Engineer: The target is a flavodoxin-like domain-containing protein from Methanomicrobia, with this sequence: MSDFEVIYYSRGGNTKRLADAIAGELGVKAVDVKTAALSPDVKIIFLGSGCYGGKPGEDMVKFIQSGKLSGRKVALFGTSMGGIGKEVDEMAAALRQKGANVVGSYFCKGKGLLIFSRGHPNQDEIDGARKFAKEMAS

The starting minibinder is: QRVHRFERGDERIVARVERDRAGRREVVADVTRPDGSRSRYEISEDEVRARLAAGRPSVSDLIRPAPDLLQ

Structure prediction before any mutation:
């Protein structure tokens, strides 16, 4: 029985790479948001999304808006071409409106369309996500 | 507002006290890495005090400035 869940939305695989690294650090398996089922006993839920038009993915937005995370501790992660965390900021705002307790976040660059941010997330950014997971679990 | 700035290896950390929507104090630590990736940790005053009292301030040193910040 795990203290953690890791749930993601990823179109291009950038955020899935972070999700897999975080989940591996925590000893769990990352789950696509479309198939996620929340356990009431989990201490911290990790939610992650890519950035699409400056916003998190639509299925992640729907998940947050469902209200299932009210009263829960949530840690966020995200990737975007610029690596500035707009997707994380938007998720945090929506979660707080729904009564979730956002307790941390991590973001980095991810490969964009065309040639932008090629090579991201790189190994250092993936290791940063693992460190974030360790810090949140401690 | 009091702010502690320090480094841990190649990470730059900024720690400060903020109030949540209920007016309760929390320690917020922002960690910036050379690659531009960022972590943020938001730890309630009660949780900070509990961790310090247990002798397990965290595997991270992020809350070590908290006694000074919460005075």

Analyst: Every structure and effect here is predicted, and none comes from measurement.

Engineer: The first mutant of the binder is p.Arg8Lys + p.Arg33Glu + p.Asp35Asn. Arg8 lies near the target's Lys131, Arg33 grazes its Asp124, Gly128 and Lys131, and Asp35 rests against its Glu125. What happens?

Analyst: The mutant is expected to reduce affinity greatly, so the starting design remains the parent sequence. No reliable bound arrangement emerges, which leaves no contacts to explain the loss.

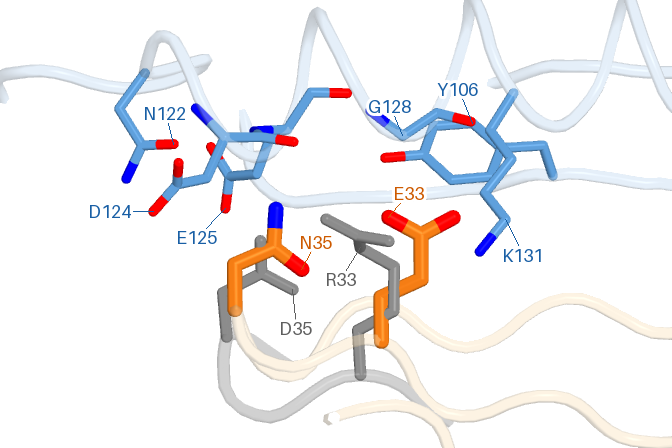
Changes p.Asp35Asn + p.Arg33Glu overlaid on the parent's pose near target Asp124, Glu125 and Lys131, with old side chains gray, new ones orange and target residues blue. In every panel, a dashed line is a polar contact in that particular model; the text goes by what most predictions agree on, which may be fewer bonds.

Engineer: What about p.Glu42Phe, on the binder's fourth strand? Glu42 forms a salt bridge with target Arg96 and a backbone hydrogen bond with target Val103.

Analyst: It is predicted to boost binding and becomes the parent sequence. Phe42 keeps the backbone bond and covers target Val102, Val103 and Gly104. Elsewhere, binder Arg40 gains a salt bridge to target Asp89, and binder Asp35 bonds to the backbone of target Glu125. The nonpolar patch probably suits a ring better than a carboxylate.

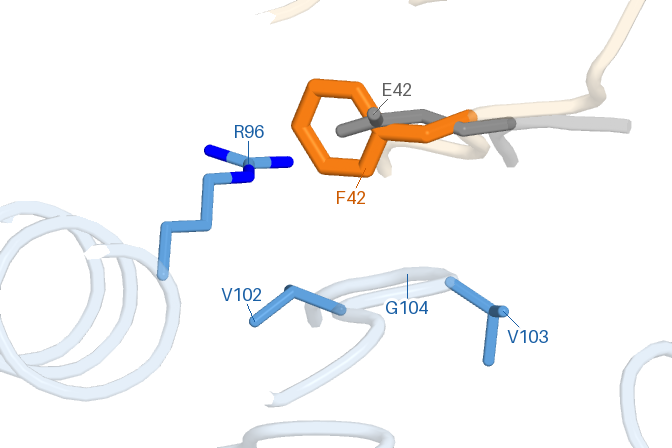
The change p.Glu42Phe beside target Arg96, Val102, Val103 and Gly104.

Engineer: And p.Arg33Asp + p.Asp35Glu + p.Tyr41Met? Arg33 and Asp35 bond to the target backbone at Asp124 and Glu125, respectively. Tyr41 lies against target Phe132, Glu135 and Met136.

Analyst: That is a large predicted loss. Met41 touches the same helix residues, but neither Asp33 nor Glu35 holds a lasting contact. Repulsion from the target's acidic patch may contribute, though no change is isolated.

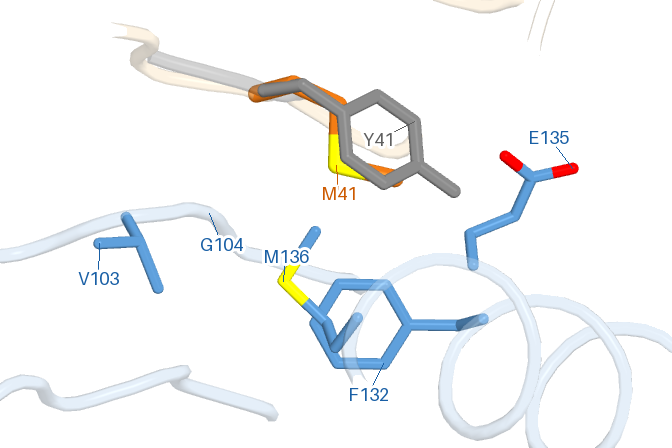
The change p.Tyr41Met beside target Phe132, Glu135 and Met136.

Engineer: How does p.Asp35Ser + p.Ser60Leu + p.Pro67Ala fare? Asp35 sits in a loop near the like charges of target Asp124 and Glu125. Ser60 and Pro67 have no stable target contact.

Analyst: It is superior by the score, and all three changes enter the parent sequence. Ser35 only brushes the acidic patch, Leu60 leans on target Glu135, and the backbones of binder Val59 and Leu60 bond to that glutamate. Ala67 stays off the interface. Less repulsion and a better seated loop could both help.

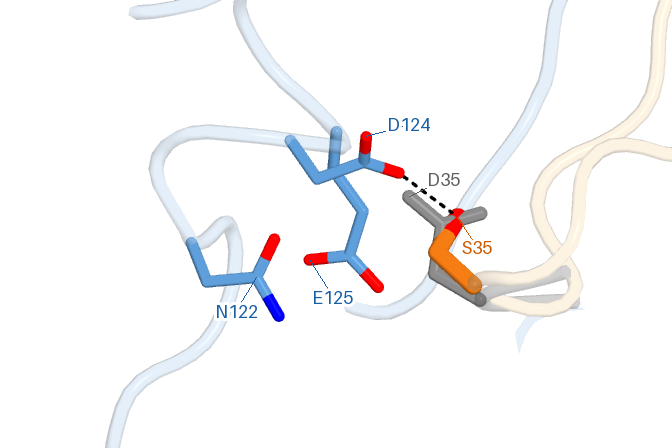
The change p.Asp35Ser near target Asn122, Asp124 and Glu125.

Engineer: Next is p.Ser35Lys + p.Arg38Asn + p.Phe42Arg. Ser35 skims the acidic patch, Arg38 pairs its backbone with target Phe107, and Phe42 covers target Arg96 and Val102 through Gly104.

Analyst: This is predicted to diminish binding. Lys35 gains a salt bridge to target Asp124, and Asn38 keeps the backbone pairing. Arg42, however, covers less of the valine patch and brings positive charge close to target Arg96, which may outweigh the new bridge.

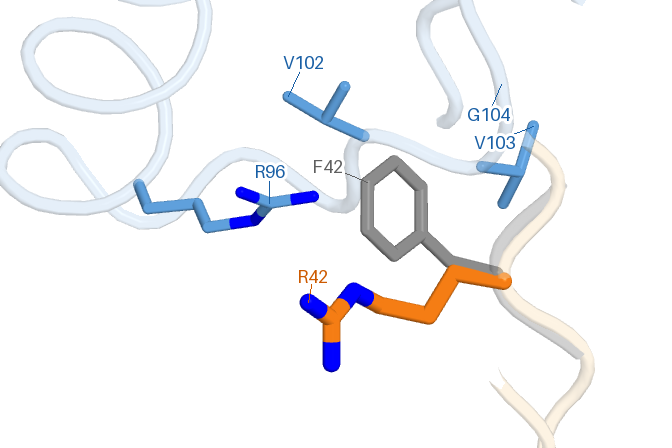
The change p.Phe42Arg near target Arg96, Val102 and Val103.

Engineer: What of p.Tyr41Trp + p.Phe42Asp + p.Leu60Asn? Tyr41 meets the target helix around Phe132, Phe42 the valine patch, and Leu60 target Glu135.

Analyst: It is far inferior by the score. Trp41 keeps the helix contacts and adds target Gly104, while Asn60 retains the backbone bond. Asp42 trades nonpolar packing for a salt bridge with target Arg96. That trade is a plausible cost, but the other changes may share the blame.

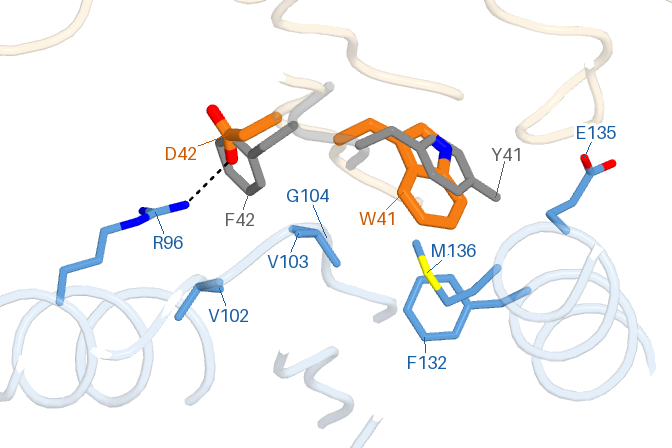
Changes p.Tyr41Trp + p.Phe42Asp among target Arg96, Val103, Phe132 and Met136.

Engineer: And p.Glu11Gln + p.Ser39Asn + p.Phe42Met? Glu11 has a salt bridge with target Lys131, Ser39 lightly touches target Ser105, Tyr106 and Phe132, and Phe42 covers the valines.

Analyst: The mutant is expected to reduce affinity sharply. Gln11 loses the bridge, Asn39 presses against target Tyr106 and Phe132, and Met42 still covers the valines. The contacts don't clearly explain so large a drop.

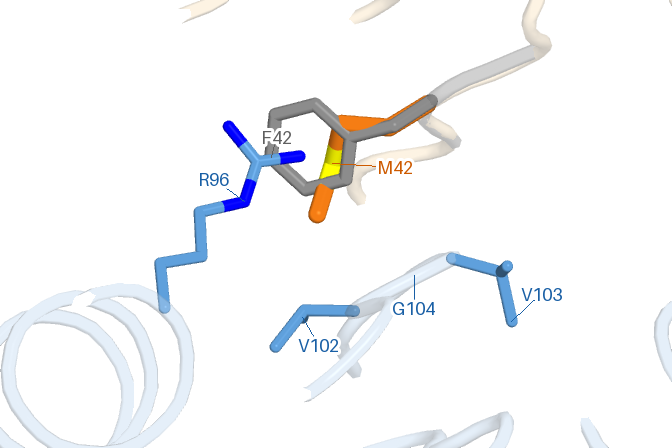
The change p.Phe42Met beside target Arg96 and Val102 through Gly104.

Engineer: Then p.Ser35Asp + p.Phe42Glu + p.Leu60Ser restores three starting residues. The outgoing ones touch the target's acidic patch, valines and Glu135, respectively.

Analyst: It brings a large predicted loss. Asp35 again faces like charges, and Ser60 hydrogen-bonds to target Glu135 where leucine packed. Glu42 regains its bridge to target Arg96, while binder Arg40 loses its bridge to target Asp89. Renewed repulsion and thinner packing probably add up.

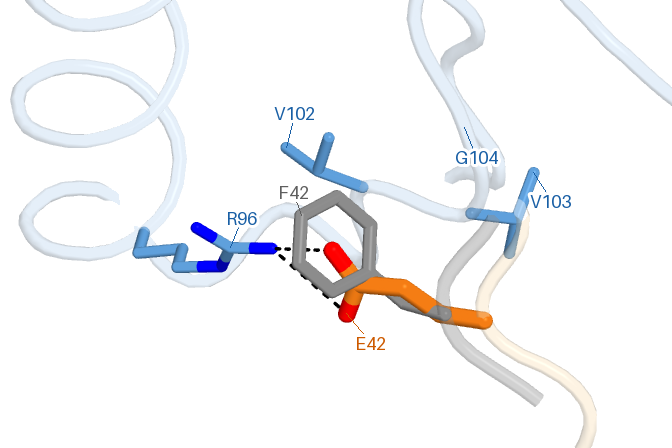
The change p.Phe42Glu near target Arg96 and Val103.

Engineer: What about p.Ser35Asp + p.Arg40Leu + p.Tyr41Leu? Ser35 borders the acidic patch, Arg40 engages target Asp89, Ser105 and Phe107, and Tyr41 rests on the Phe132 helix.

Analyst: It is inferior by the score. Leu40 keeps only the backbone bond to target Ser105, Leu41 scarcely reaches the helix, and Asp35 sits against target Asp124. Binder Val59 and Leu60 also lose their backbone bonds to target Glu135. Leucine seems to lack the charge useful at 40 and the reach useful at 41.

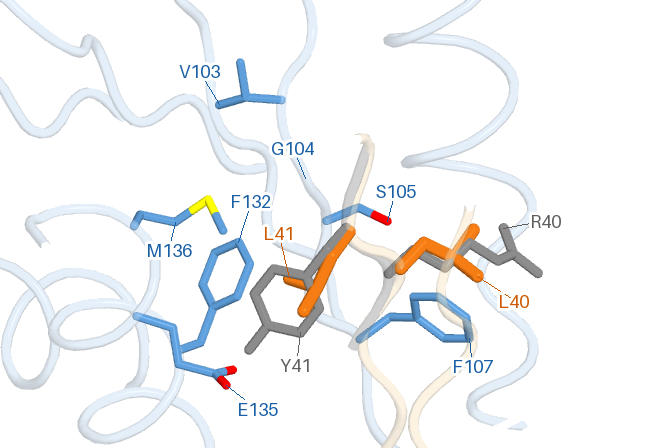
Changes p.Arg40Leu + p.Tyr41Leu near target Ser105, Phe107, Phe132 and Glu135.

Engineer: How about p.Glu7Val + p.Arg21Ala + p.Phe42Glu? Glu7 has no lasting target contact, Arg21 grazes target Arg96, and Phe42 lies over the valines.

Analyst: This is predicted to diminish binding. Neither Val7 nor Ala21 engages the target. Glu42 pairs with target Arg96 but covers less of the patch, and binder Arg40 loses its salt bridge, so position 42 is the likeliest cause.

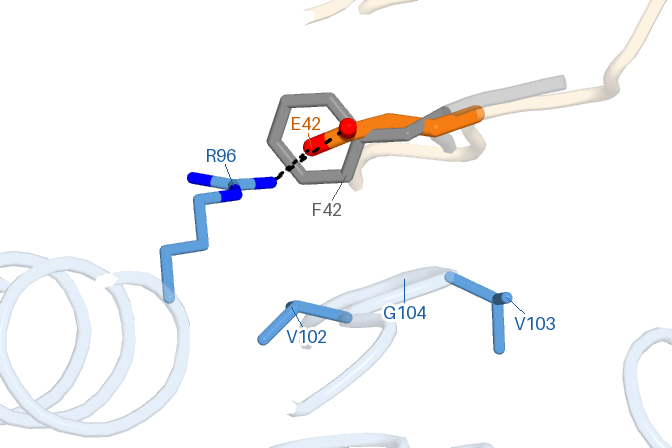
The change p.Phe42Glu with target Arg96, Val102 and Val103.

Engineer: And p.Arg40Pro alone? Arg40 bridges to target Asp89, touches target Phe107 and pairs its backbone with target Ser105.

Analyst: The predicted loss is large. Pro40 still touches Phe107, but both the salt bridge and the backbone bond disappear. Proline has no amide hydrogen to donate and fits poorly in a strand, so it probably disrupts the pairing between the two proteins.

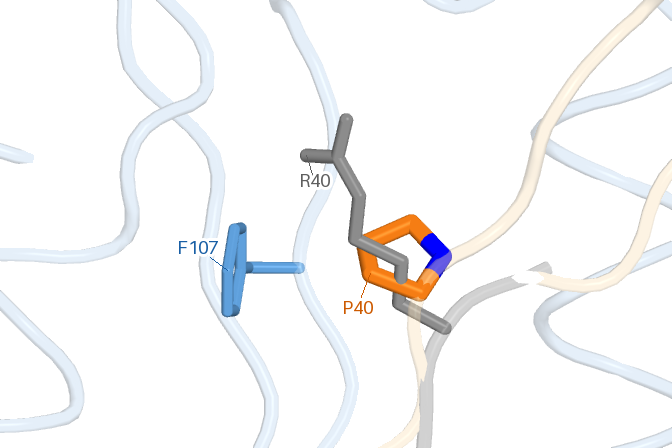
The change p.Arg40Pro beside target Phe107, with the parent overlaid on the new pose.

Engineer: What does p.Ser37Phe do? Ser37, on the same strand, hydrogen-bonds to target Tyr106 and nestles against it and target Cys108.

Analyst: It is expected to reduce affinity greatly. Phe37 touches target Tyr106 and Gly128, but gives up the hydrogen bond and the Cys108 contact. This spot appears to suit a small polar side chain.

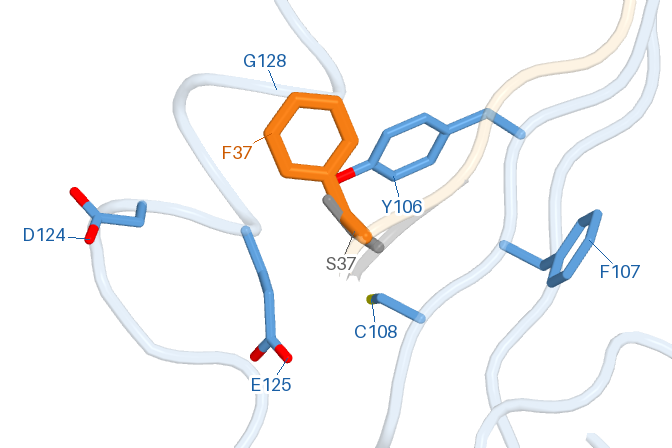
The change p.Ser37Phe among target Tyr106, Cys108 and Gly128.

Engineer: And p.Arg33Glu by itself? Arg33, on the third strand, rests on target Gly128, near the positive charge of target Lys131.

Analyst: Predicted binding is essentially unchanged, and the parent sequence stays. Glu33 forms a salt bridge with Lys131, perhaps offset by the lost packing. This change alone therefore doesn't account for the first mutant's loss, although the background now differs.

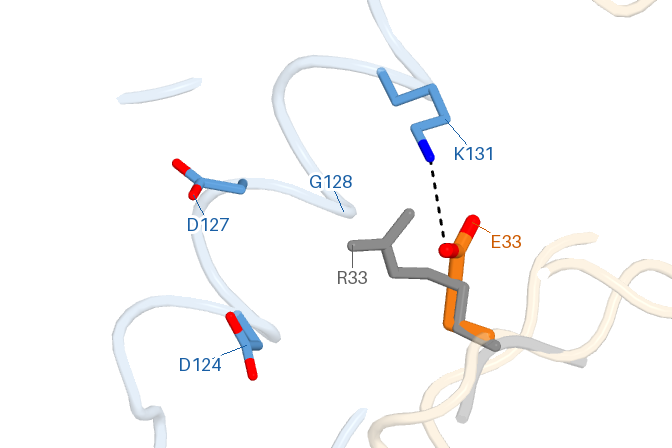
The change p.Arg33Glu near target Asp124, Asp127, Gly128 and Lys131.

Engineer: Next comes p.Arg33Tyr + p.Ser39Met + p.Phe42Glu. Arg33 touches target Gly128, Ser39 skims target Ser105, Tyr106 and Phe132, and Phe42 covers the valines.

Analyst: It is far inferior by the score. Tyr33 hardly reaches target Lys131, Met39 lies against target Tyr106, Lys131 and Phe132, and Glu42 exchanges packing for the Arg96 bridge. Crowding at 39 may compound the loss of the ring at 42.

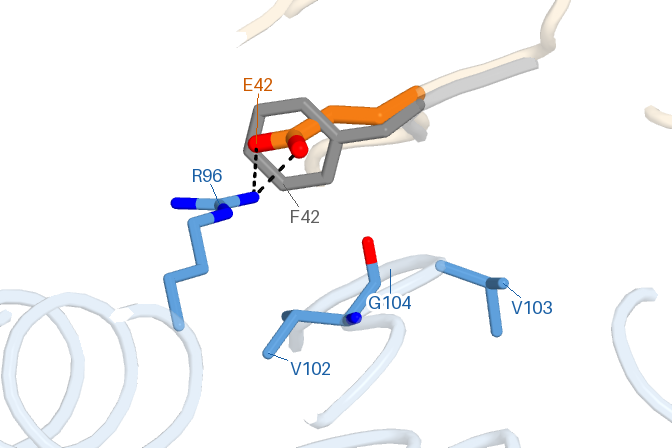
The change p.Phe42Glu facing target Arg96 and Val102 through Gly104.

Engineer: What about p.Phe42Glu alone, replacing the ring that lies on target Arg96 and Val102 through Gly104?

Analyst: That is a predicted loss. Glu42 bridges to Arg96 and keeps its hold on Val103, but leaves Val102 and Gly104, and binder Arg40 loses its bridge to target Asp89. With the change isolated, the ring's packing appears worth more than glutamate's salt bridge.

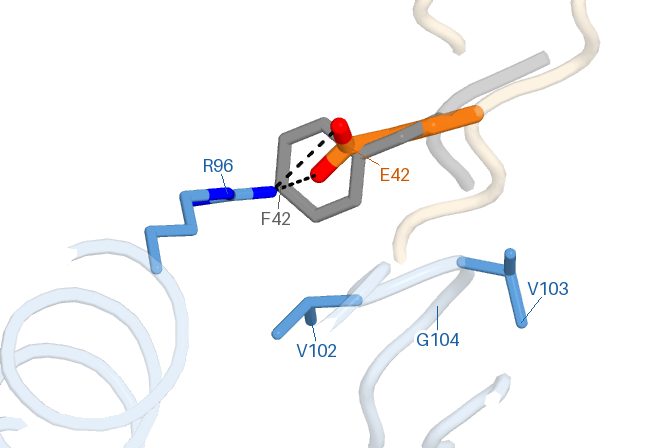
The change p.Phe42Glu beside target Arg96, Val102, Val103 and Gly104.

Engineer: And p.Arg33Lys + p.Tyr41Met + p.Phe42Asp? The old residues touch the target's Gly128, Phe132 helix and valines, respectively.

Analyst: It is predicted to diminish binding severely, and the binder shifts on the target. Lys33 meets target Asp124, Met41 retains only target Phe132, and Asp42 bonds to target Ser105 instead of Val103. Binder Ser37 loses its contacts too. The neighboring rings may help hold the strand in register.

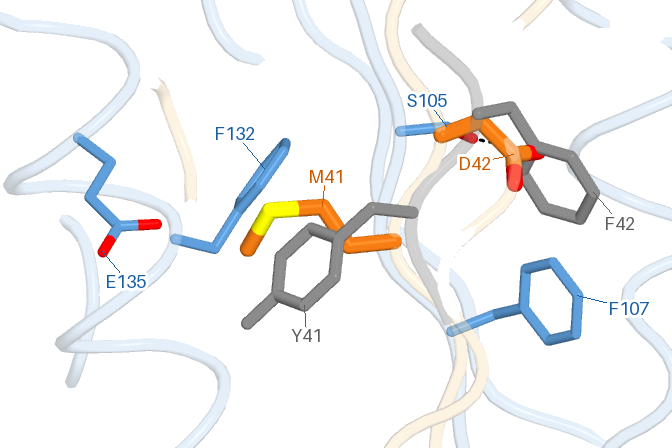
Changes p.Phe42Asp + p.Tyr41Met near target Ser105 and Phe132, with the parent overlaid on the new pose.

Engineer: How does p.Ser39Gln + p.Phe42Arg + p.Leu52Ala fare? Ser39 lightly touches the target around Tyr106, Phe42 covers the valines, and Leu52, in the binder's first helix, has no stable target contact.

Analyst: It gives a large predicted loss, again with a displaced binder. Gln39 reaches target Tyr106, Asp124 and Glu125. Arg42 takes over target Asp89, Ser105 and Phe107, the partners of binder Arg40 in the parent sequence, which suggests that the strand slips.

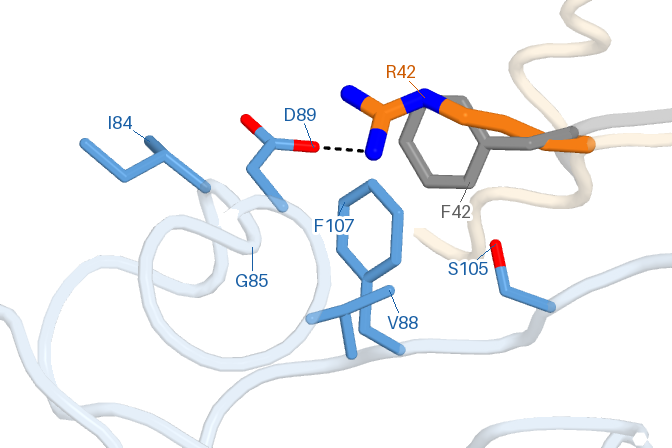
The change p.Phe42Arg near target Asp89, Ser105 and Phe107, with the parent overlaid on the new pose.

Engineer: What about p.His4Arg + p.Glu11Ala + p.Ser44Pro? Glu11 bridges to target Lys131, while His4 and Ser44 make no lasting target contact.

Analyst: It is expected to enhance affinity and becomes the parent sequence. None of the new residues engages the target steadily. Elsewhere, binder Arg21 settles against target Arg96, binder Arg33 against target Lys131, and the backbone of binder Val59 bonds to target Ser138. The effect may be indirect, and no single change can be credited.

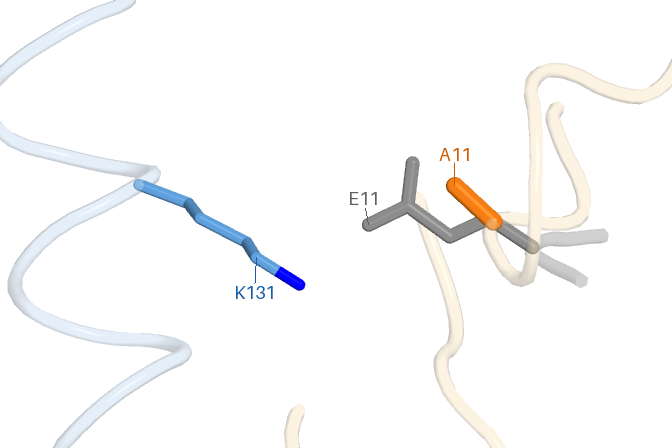
The change p.Glu11Ala near target Lys131.

Engineer: Which design is best overall?

Analyst: That last mutant, which is far superior to the start by the score and has a confidently predicted interface. It carries p.His4Arg + p.Glu11Ala + p.Asp35Ser + p.Glu42Phe + p.Ser44Pro + p.Ser60Leu + p.Pro67Ala.

Its sequence is: QRVRRFERGDARIVARVERDRAGRREVVADVTRPSGSRSRYFIPEDEVRARLAAGRPSVLDLIRPAADLLQ

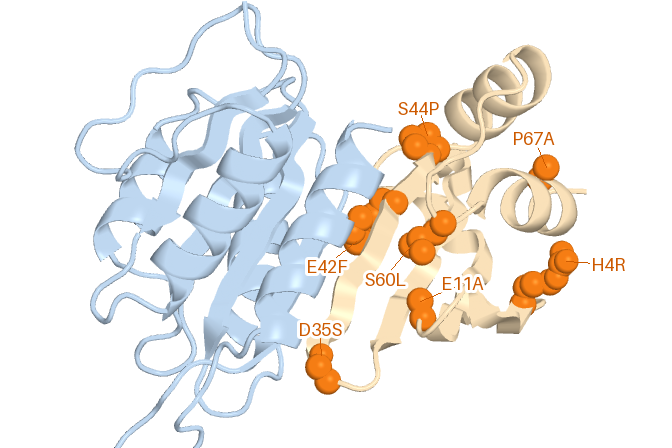
The final complex, with the target pale blue, the binder pale orange and side chains that differ from the start as orange spheres.

Engineer: So what does this target want from a binder?

Analyst: The predictions favor a strand whose residues 38, 40 and 42 pair with the backbone of target Phe107, Ser105 and Val103. Single changes support phenylalanine at 42 over the valine patch and a small hydrogen-bonding serine at 37. Less direct evidence favors arginine at 40 for target Asp89, tyrosine at 41 against the Phe132 helix, small neutral residues at 35 and 39, and leucine at 60 in a loop whose backbone holds target Glu135 and Ser138.

They disfavor proline at binder position 40, a bulky ring at 37, either charge at 42 and, more tentatively, an acid at 35. Salt bridges to target Lys131 appear dispensable, and one to target Arg96 is not predicted to make up for lost aromatic packing.